The nanobody covered a surface of helices and loops on a bacterial methylated-DNA-[protein]-cysteine S-methyltransferase DNA binding domain-containing protein, where hydrophobic side chains lay among lysines, aspartates and serines. Every structure and effect described here was computed, and none rests on a binding measurement.

Target sequence: MVSYFSNNTSLENRALQIWQVLIGFSYDRKITTYGEIADILGYKGAGTMDRQLGHILHFCSQNKLPPLSVLVVNAETGLPGDGFDSIGDLHKSREKVFNYDWFNLMPPTPEQFAQSWSVAEENDFNI

Starting nanobody: QVQLVESGGALVQPGGSLRLSCAASGFEDVVFLMRWYRQAPGKEREWVAGMNLFFGRISYEDSVKGRFTISRDDARNTVYLQMNSLKPEDTAVYYCNVEGIDEYWGQGTQVTVSS

Here is the predicted structure of the unmutated complex.
């Protein structure tokens, strides 16, 4: 029996769907846009996947994995998020993402994404 | 070598204002979360305010909303906490916290609100 993401549209399931695309892009050393991900996956609106990328971001942070979400940029700025200008070196962070063996890592389950999101909720950063 | 150095803690009268600073240096990896915590004597450390740099989100604990403002100085890798209308219950050691791949804590700065 197979299951489809079109029938499992929660934030944590969408986080897994996006994860699958991003680990492939990491292998190809590809930076992508919100619009491209949305087109590939059939999402409405390029700017509406922040919560799903947030699940991935928090999962990676809490498990000391490279920050996979930094591969997705705003097409207007070329930077992650809303013109992300962080402390630290975005180029070095992306190199860690590209050099990580994502295909050897067992994919996180939707439940693991949901747990990571719940842990971050106490600081109200997820909304 | 990552360093977080808080400053600006002082003794102030009720109703007064202070600005705390957290200077960050030595980071190689990008940071996504920048936070302020505080710990009053005999109490557990509690979250006060935070900034999610990836999504541009700012949030505050309910008791400080409208009185405290978190901000940053793009040029100096510094996070600020502007504290207005200070109350005796705001007395605590305030800690800067930063998270990316790893989590880092500053050493803390003492704020005392007393007549």
């Amino acid at each position: 029996m197979v299951s489809y993401f079109s029938n499992n549209t929660s934030l944590e399931n969408r986080a897994l769907q996006i994860w699958q695309v991003l680990i492939g892009f990491s292998y190809d050393r590809k930076i992508t846009t919100y619009g491209e991900i949305a087109d590939i996956l059939g999402y409405k609106g390029a700017g509406t996947m922040d919560r799903q990328l947030g699940h991935i971001l928090h999962f990676c942070s809490q498990n000391k994995l490279p920050p996979l979400s930094v591969l997705v940029v705003n097409a207007e700025t070329g930077l992650p998020g809303d013109g992300f200008d962080s402390i630290g070196d975005l180029h070095k962070s992306r190199e860690k993402v590209f050099n990580y063996d994502w295909f050897n890592l067992m994919p996180p389950t939707p439940e693991q994404f949901a747990q990571s999101w719940s842990v971050a909720e106490e600081n109200d950063f997820n909304i | 070598q990552v360093q977080l150095v808080e400053s600006g803690g002082a003794l102030v009268q009720p109703g007064g204002s202070l600005r705390l600073s957290c200077a960050a240096s030595g980071f190689e990896d990008v940071v996504f979360l920048m936070r302020w915590y505080r710990q009053a004597p005999g109490k557990e450390r509690e979250w006060v305010a935070g900034m999610n740099l990836f999504f541009g989100r700012i949030s505050y604990e309910d008791s400080v909303k409208g009185r405290f403002t978190i901000s940053r100085d793009d040029a100096r890798n510094t996070v600020y906490l502007q504290m207005n209308s200070l109350k005796p219950e705001d007395t605590a050691v305030y800690y800067c916290n930063v998270e990316g791949i790893d989590e880092y804590w500053g050493q803390g700065t003492q704020v005392t609100v007393s007549s």

Numbering ran sequentially along each chain, without an antibody scheme. Initially, binder V30 and F32 in CDR1 and L53 and F54 in CDR2 covered a patch including target L57, P67, V70 and F84, while CDR3 met target S61 and K64. Each trial modified the best design so far, the incumbent.

In the first trial, V30A+F54E+S59T was predicted to impair binding. Binder F54 had rested against target L57, S69, V70 and P80, whereas glutamate hydrogen-bonded to H58 in a shifted pose. Alanine kept only target F84 of the valine's partners and added L57; position 59 stayed peripheral. Lost hydrophobic packing was a plausible cause.

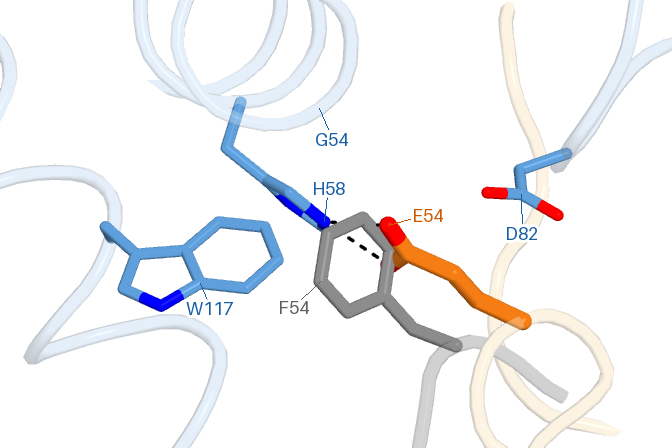
F54E near target G54, H58, D82 and W117, with the old binder laid onto the new pose (old side chain gray, new orange, target residues blue). Throughout, dashed lines are the polar contacts of just the one model drawn; only those that persist from model to model count as bonds in the text.

D29F+L33R+E99Q was predicted to destabilize the complex severely. The original residues had supplied, respectively, a salt bridge to target K96, packing against H58 and F125, and a hydrogen bond to S61. The variant could not be placed reliably, so its contacts offered no explanation.

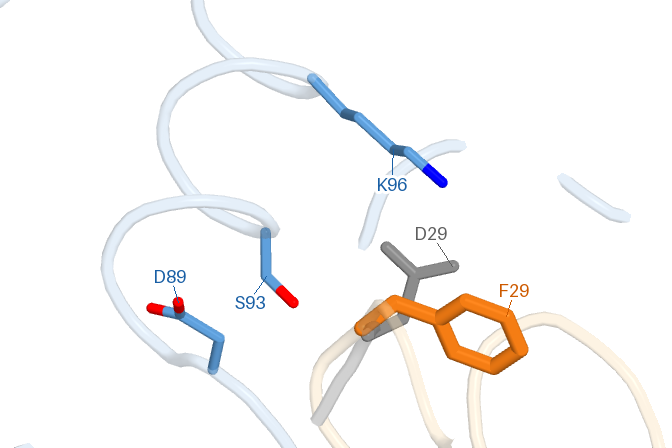
D29F near target D89, S93 and K96, with the variant laid onto the earlier pose.

D29T+I101E was predicted to improve binding and became the incumbent. Binder position 29 gave up its salt bridge to target K96 and settled against K92 and S93. In CDR3, position 101 left target K64 and P67 to pair with K96. Handing the lysine between loops may have helped, although neither replacement was isolated.

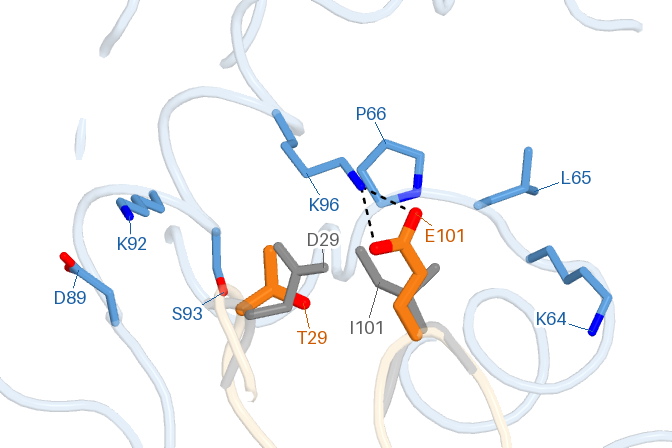
I101E and D29T among target K64, L65, K92, S93 and K96.

N52F, in CDR2, was predicted to be deleterious. The asparagine had only grazed target H58, while the ring reached G54, L57, H58 and F125. Binder F55 lost its contact with G54, perhaps through crowding, but the contacts did not clearly explain the result.

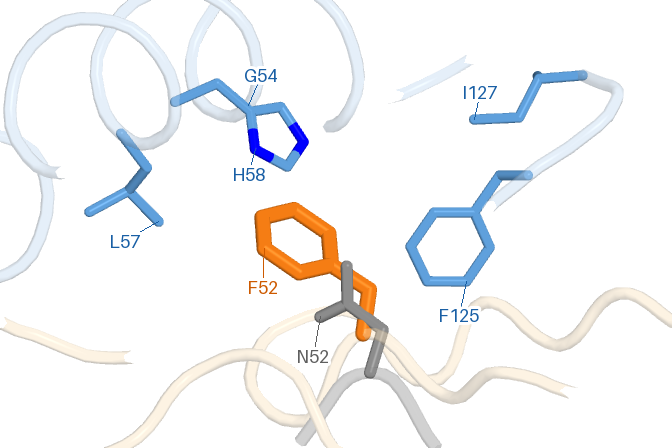
N52F beside target G54, L57, H58 and F125.

The T29E variant was predicted to bind worse. It exchanged packing against target K92 and S93 for a salt bridge to K96. Since binder E101 already paired with that lysine, a second carboxylate may have added too little in this background.

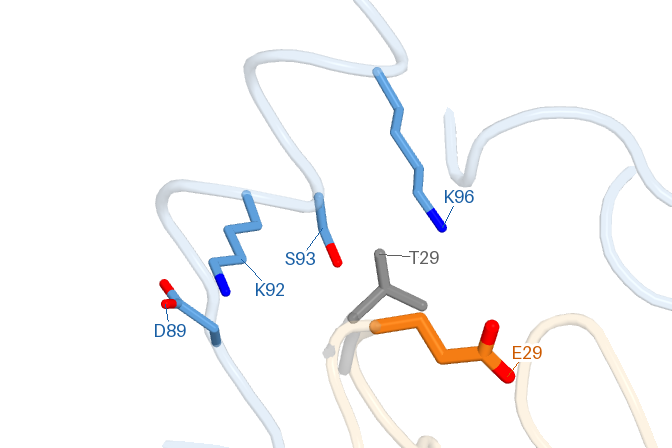
T29E with target D89, K92, S93 and K96.

R35F, in CDR1, was predicted to impair binding greatly. A salt bridge to target D124 gave way to packing against F125, and binder V31 lost its backbone hydrogen bond to target S86. The aromatic contact apparently could not substitute for these polar interactions.

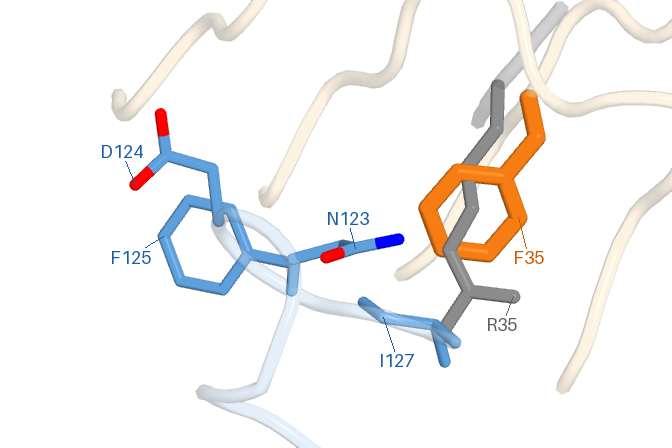
R35F beside target N123, D124, F125 and I127.

E99F+G100S+D102E, all in CDR3, was predicted to destabilize the complex. Two hydrogen bonds to target S61 and a salt bridge to K64 disappeared, and of the three new residues only F99 kept a steady contact, against S61. The loop had probably lost useful polar anchors.

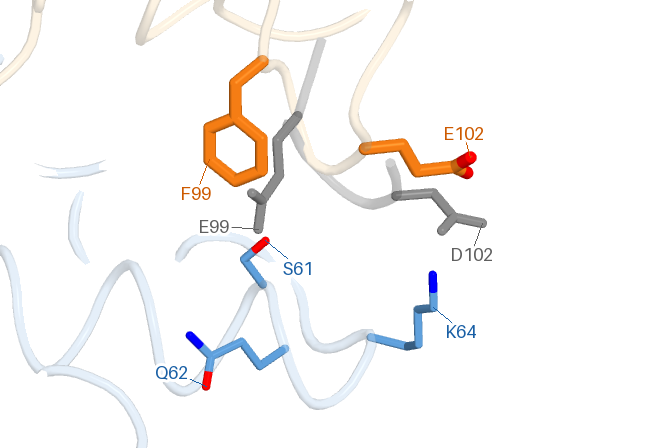
E99F and D102E near target S61, Q62 and K64.

G56K was predicted to be beneficial and was carried forward. The CDR2 glycine had made no lasting contact, whereas lysine lay against target D82. Nearby, binder L53 gained target S86 and binder F54 gained target G81. A long, positive side chain plausibly suited this acidic loop, although no salt bridge appeared.

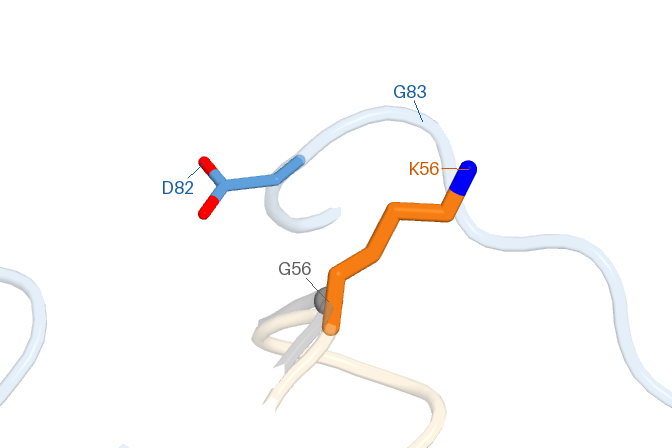
G56K beside target D82 and G83.

With V31H+D102E, the nanobody was predicted to bind worse. Histidine bonded to target S86 through the backbone but lacked the valine's packing on I87, and the longer acid at 102 lost the salt bridge to K64. The pose also shifted, leaving the cause unresolved.

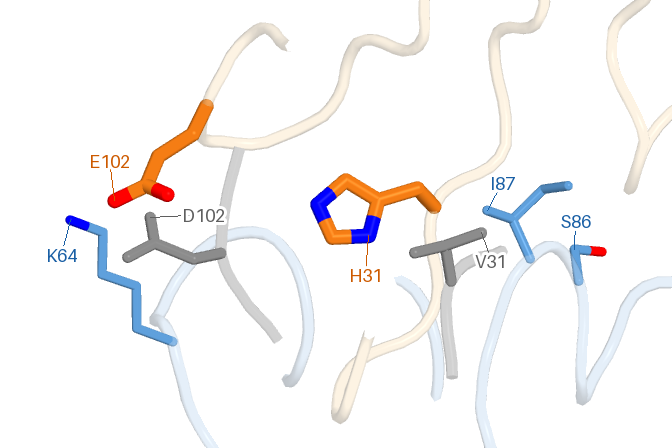
V31H and D102E with target K64, S86 and I87.

L33R+G100S+E101I was predicted to be strongly deleterious. Arginine did not reproduce the leucine's packing against target H58 and F125, and serine lost the backbone hydrogen bond to S61. Isoleucine touched target K64, P67 and K96 but could form no salt bridge. Any of these losses could have contributed.

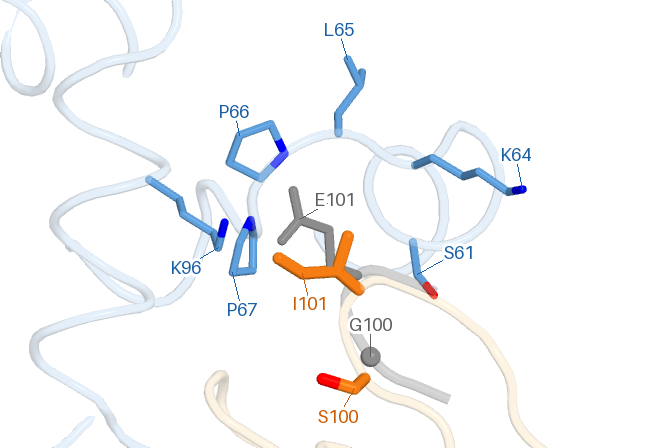
E101I and G100S near target S61, K64, P67 and K96.

F54V+E99R+D102E was predicted to impair binding markedly. Binder F54 had packed extensively, including against target L57, V70 and F84, and bonded to the D82 backbone; the smaller valine met only W117. The CDR3 replacements also lost polar links to target S61 and K64, so the missing ring could not be blamed alone.

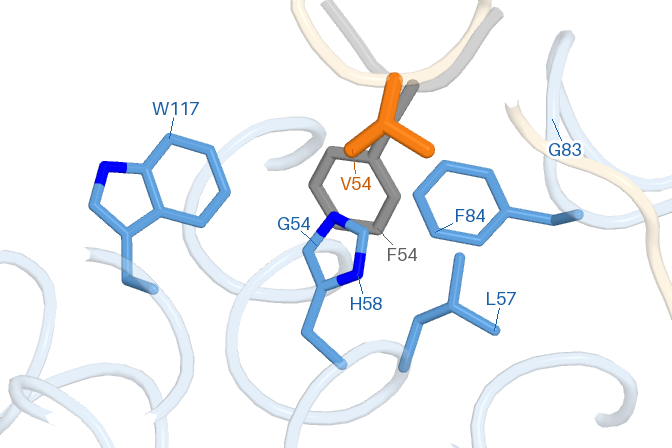
F54V near target L57, H58, F84 and W117, with the old binder laid onto the new pose.

L33F was predicted to stabilize the complex and entered the incumbent. The CDR1 phenylalanine retained the leucine's contacts with target H58 and F125 and extended to L57. A larger, flat hydrophobe probably filled this partly aromatic site better, despite some lost packing by binder E99 and D102.

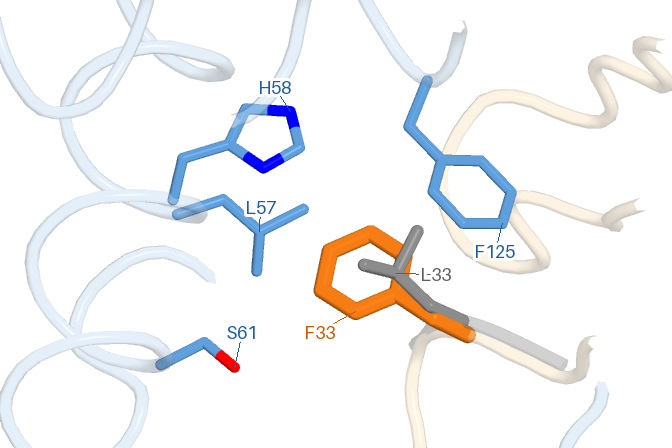
L33F among target L57, H58, S61 and F125.

The F27P+G50S variant was predicted to bind far worse. Serine in CDR2 gained a hydrogen bond to target D124, where glycine had merely brushed F125. Proline, however, abandoned target I87, and neighbouring binder E28 lost its backbone bond to target D89, suggesting a disturbed CDR1.

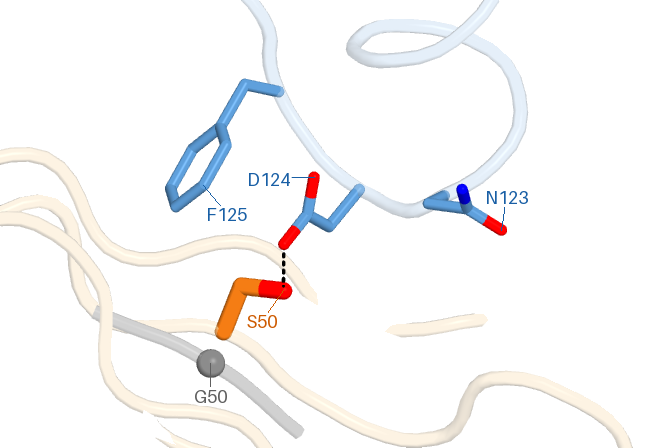
G50S beside target N123, D124 and F125.

E101D was predicted to be roughly neutral, and the incumbent kept E101. The shorter acid preserved the salt bridge to target K96 while losing packing on K64 and L65. Charge therefore seemed more important here than length.

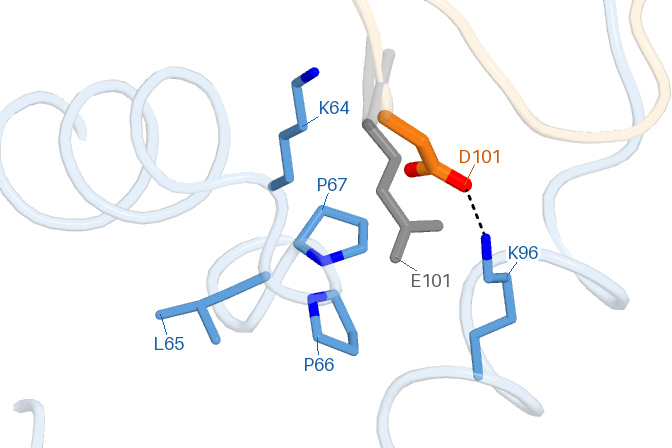
E101D near target K64, L65 and K96.

T29E+N52F+E99Q was predicted to improve binding and was retained. Binder E29 again traded packing for a salt bridge to target K96. F52 replaced a hydrogen bond to the target F125 backbone with packing on L57, H58, F125 and I127, and Q99 kept a hydrogen bond to S61, through that residue's backbone. Binder R57 also gained a salt bridge to target D124. Because T29E and N52F had each been unfavourable alone, their effects presumably depended on one another, on E99Q, or on the intervening G56K and L33F.

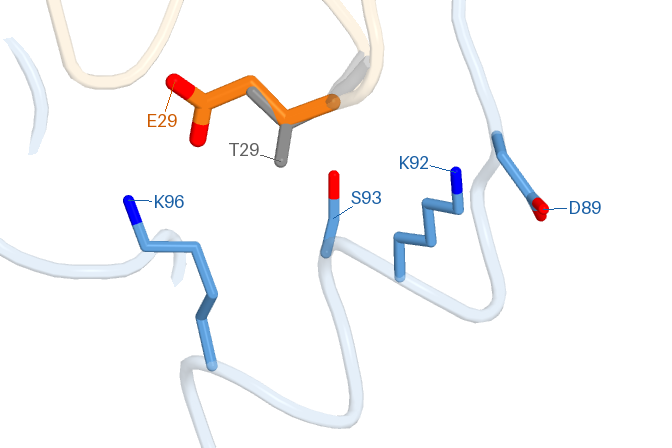
T29E near target D89, K92, S93 and K96.

This last incumbent was the best overall, and was predicted to bind far better than the start, from which it differed by D29E+L33F+N52F+G56K+E99Q+I101E.

Final nanobody: QVQLVESGGALVQPGGSLRLSCAASGFEEVVFFMRWYRQAPGKEREWVAGMFLFFKRISYEDSVKGRFTISRDDARNTVYLQMNSLKPEDTAVYYCNVQGEDEYWGQGTQVTVSS

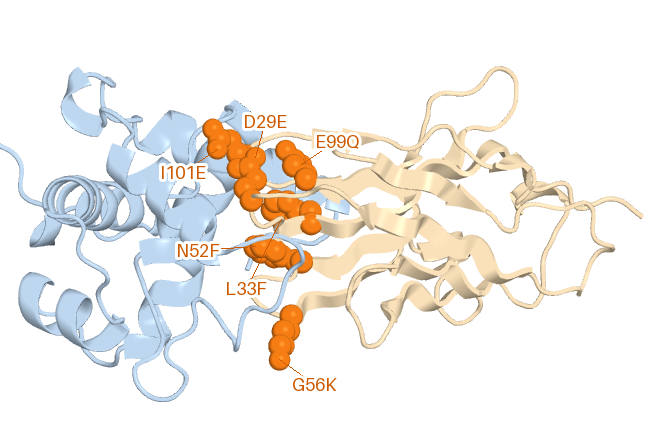
The final complex, with the target pale blue, the binder pale orange and side chains differing from the start as orange spheres.

Overall, the predictions favoured a hydrophobic centre with polar edges. Binder V30, F32, L53 and F54 covered the patch around target L57 and F84, binder F27 and V31 held target I87, and an aromatic residue at 33 suited target H58 and F125. At the edges, the favoured designs carried lysine at 56 beside target D82, an acid at 101 for K96, arginine at 35 near N123 and D124, and a hydrogen-bonding residue at 99 with glycine at 100 for S61. E29 and F52 were favoured only in combination with other replacements. The predictions argued directly against R35F and, with less certainty because replacements were grouped, against shrinking or charging F54, arginine at 33, proline at 27 and lengthening D102.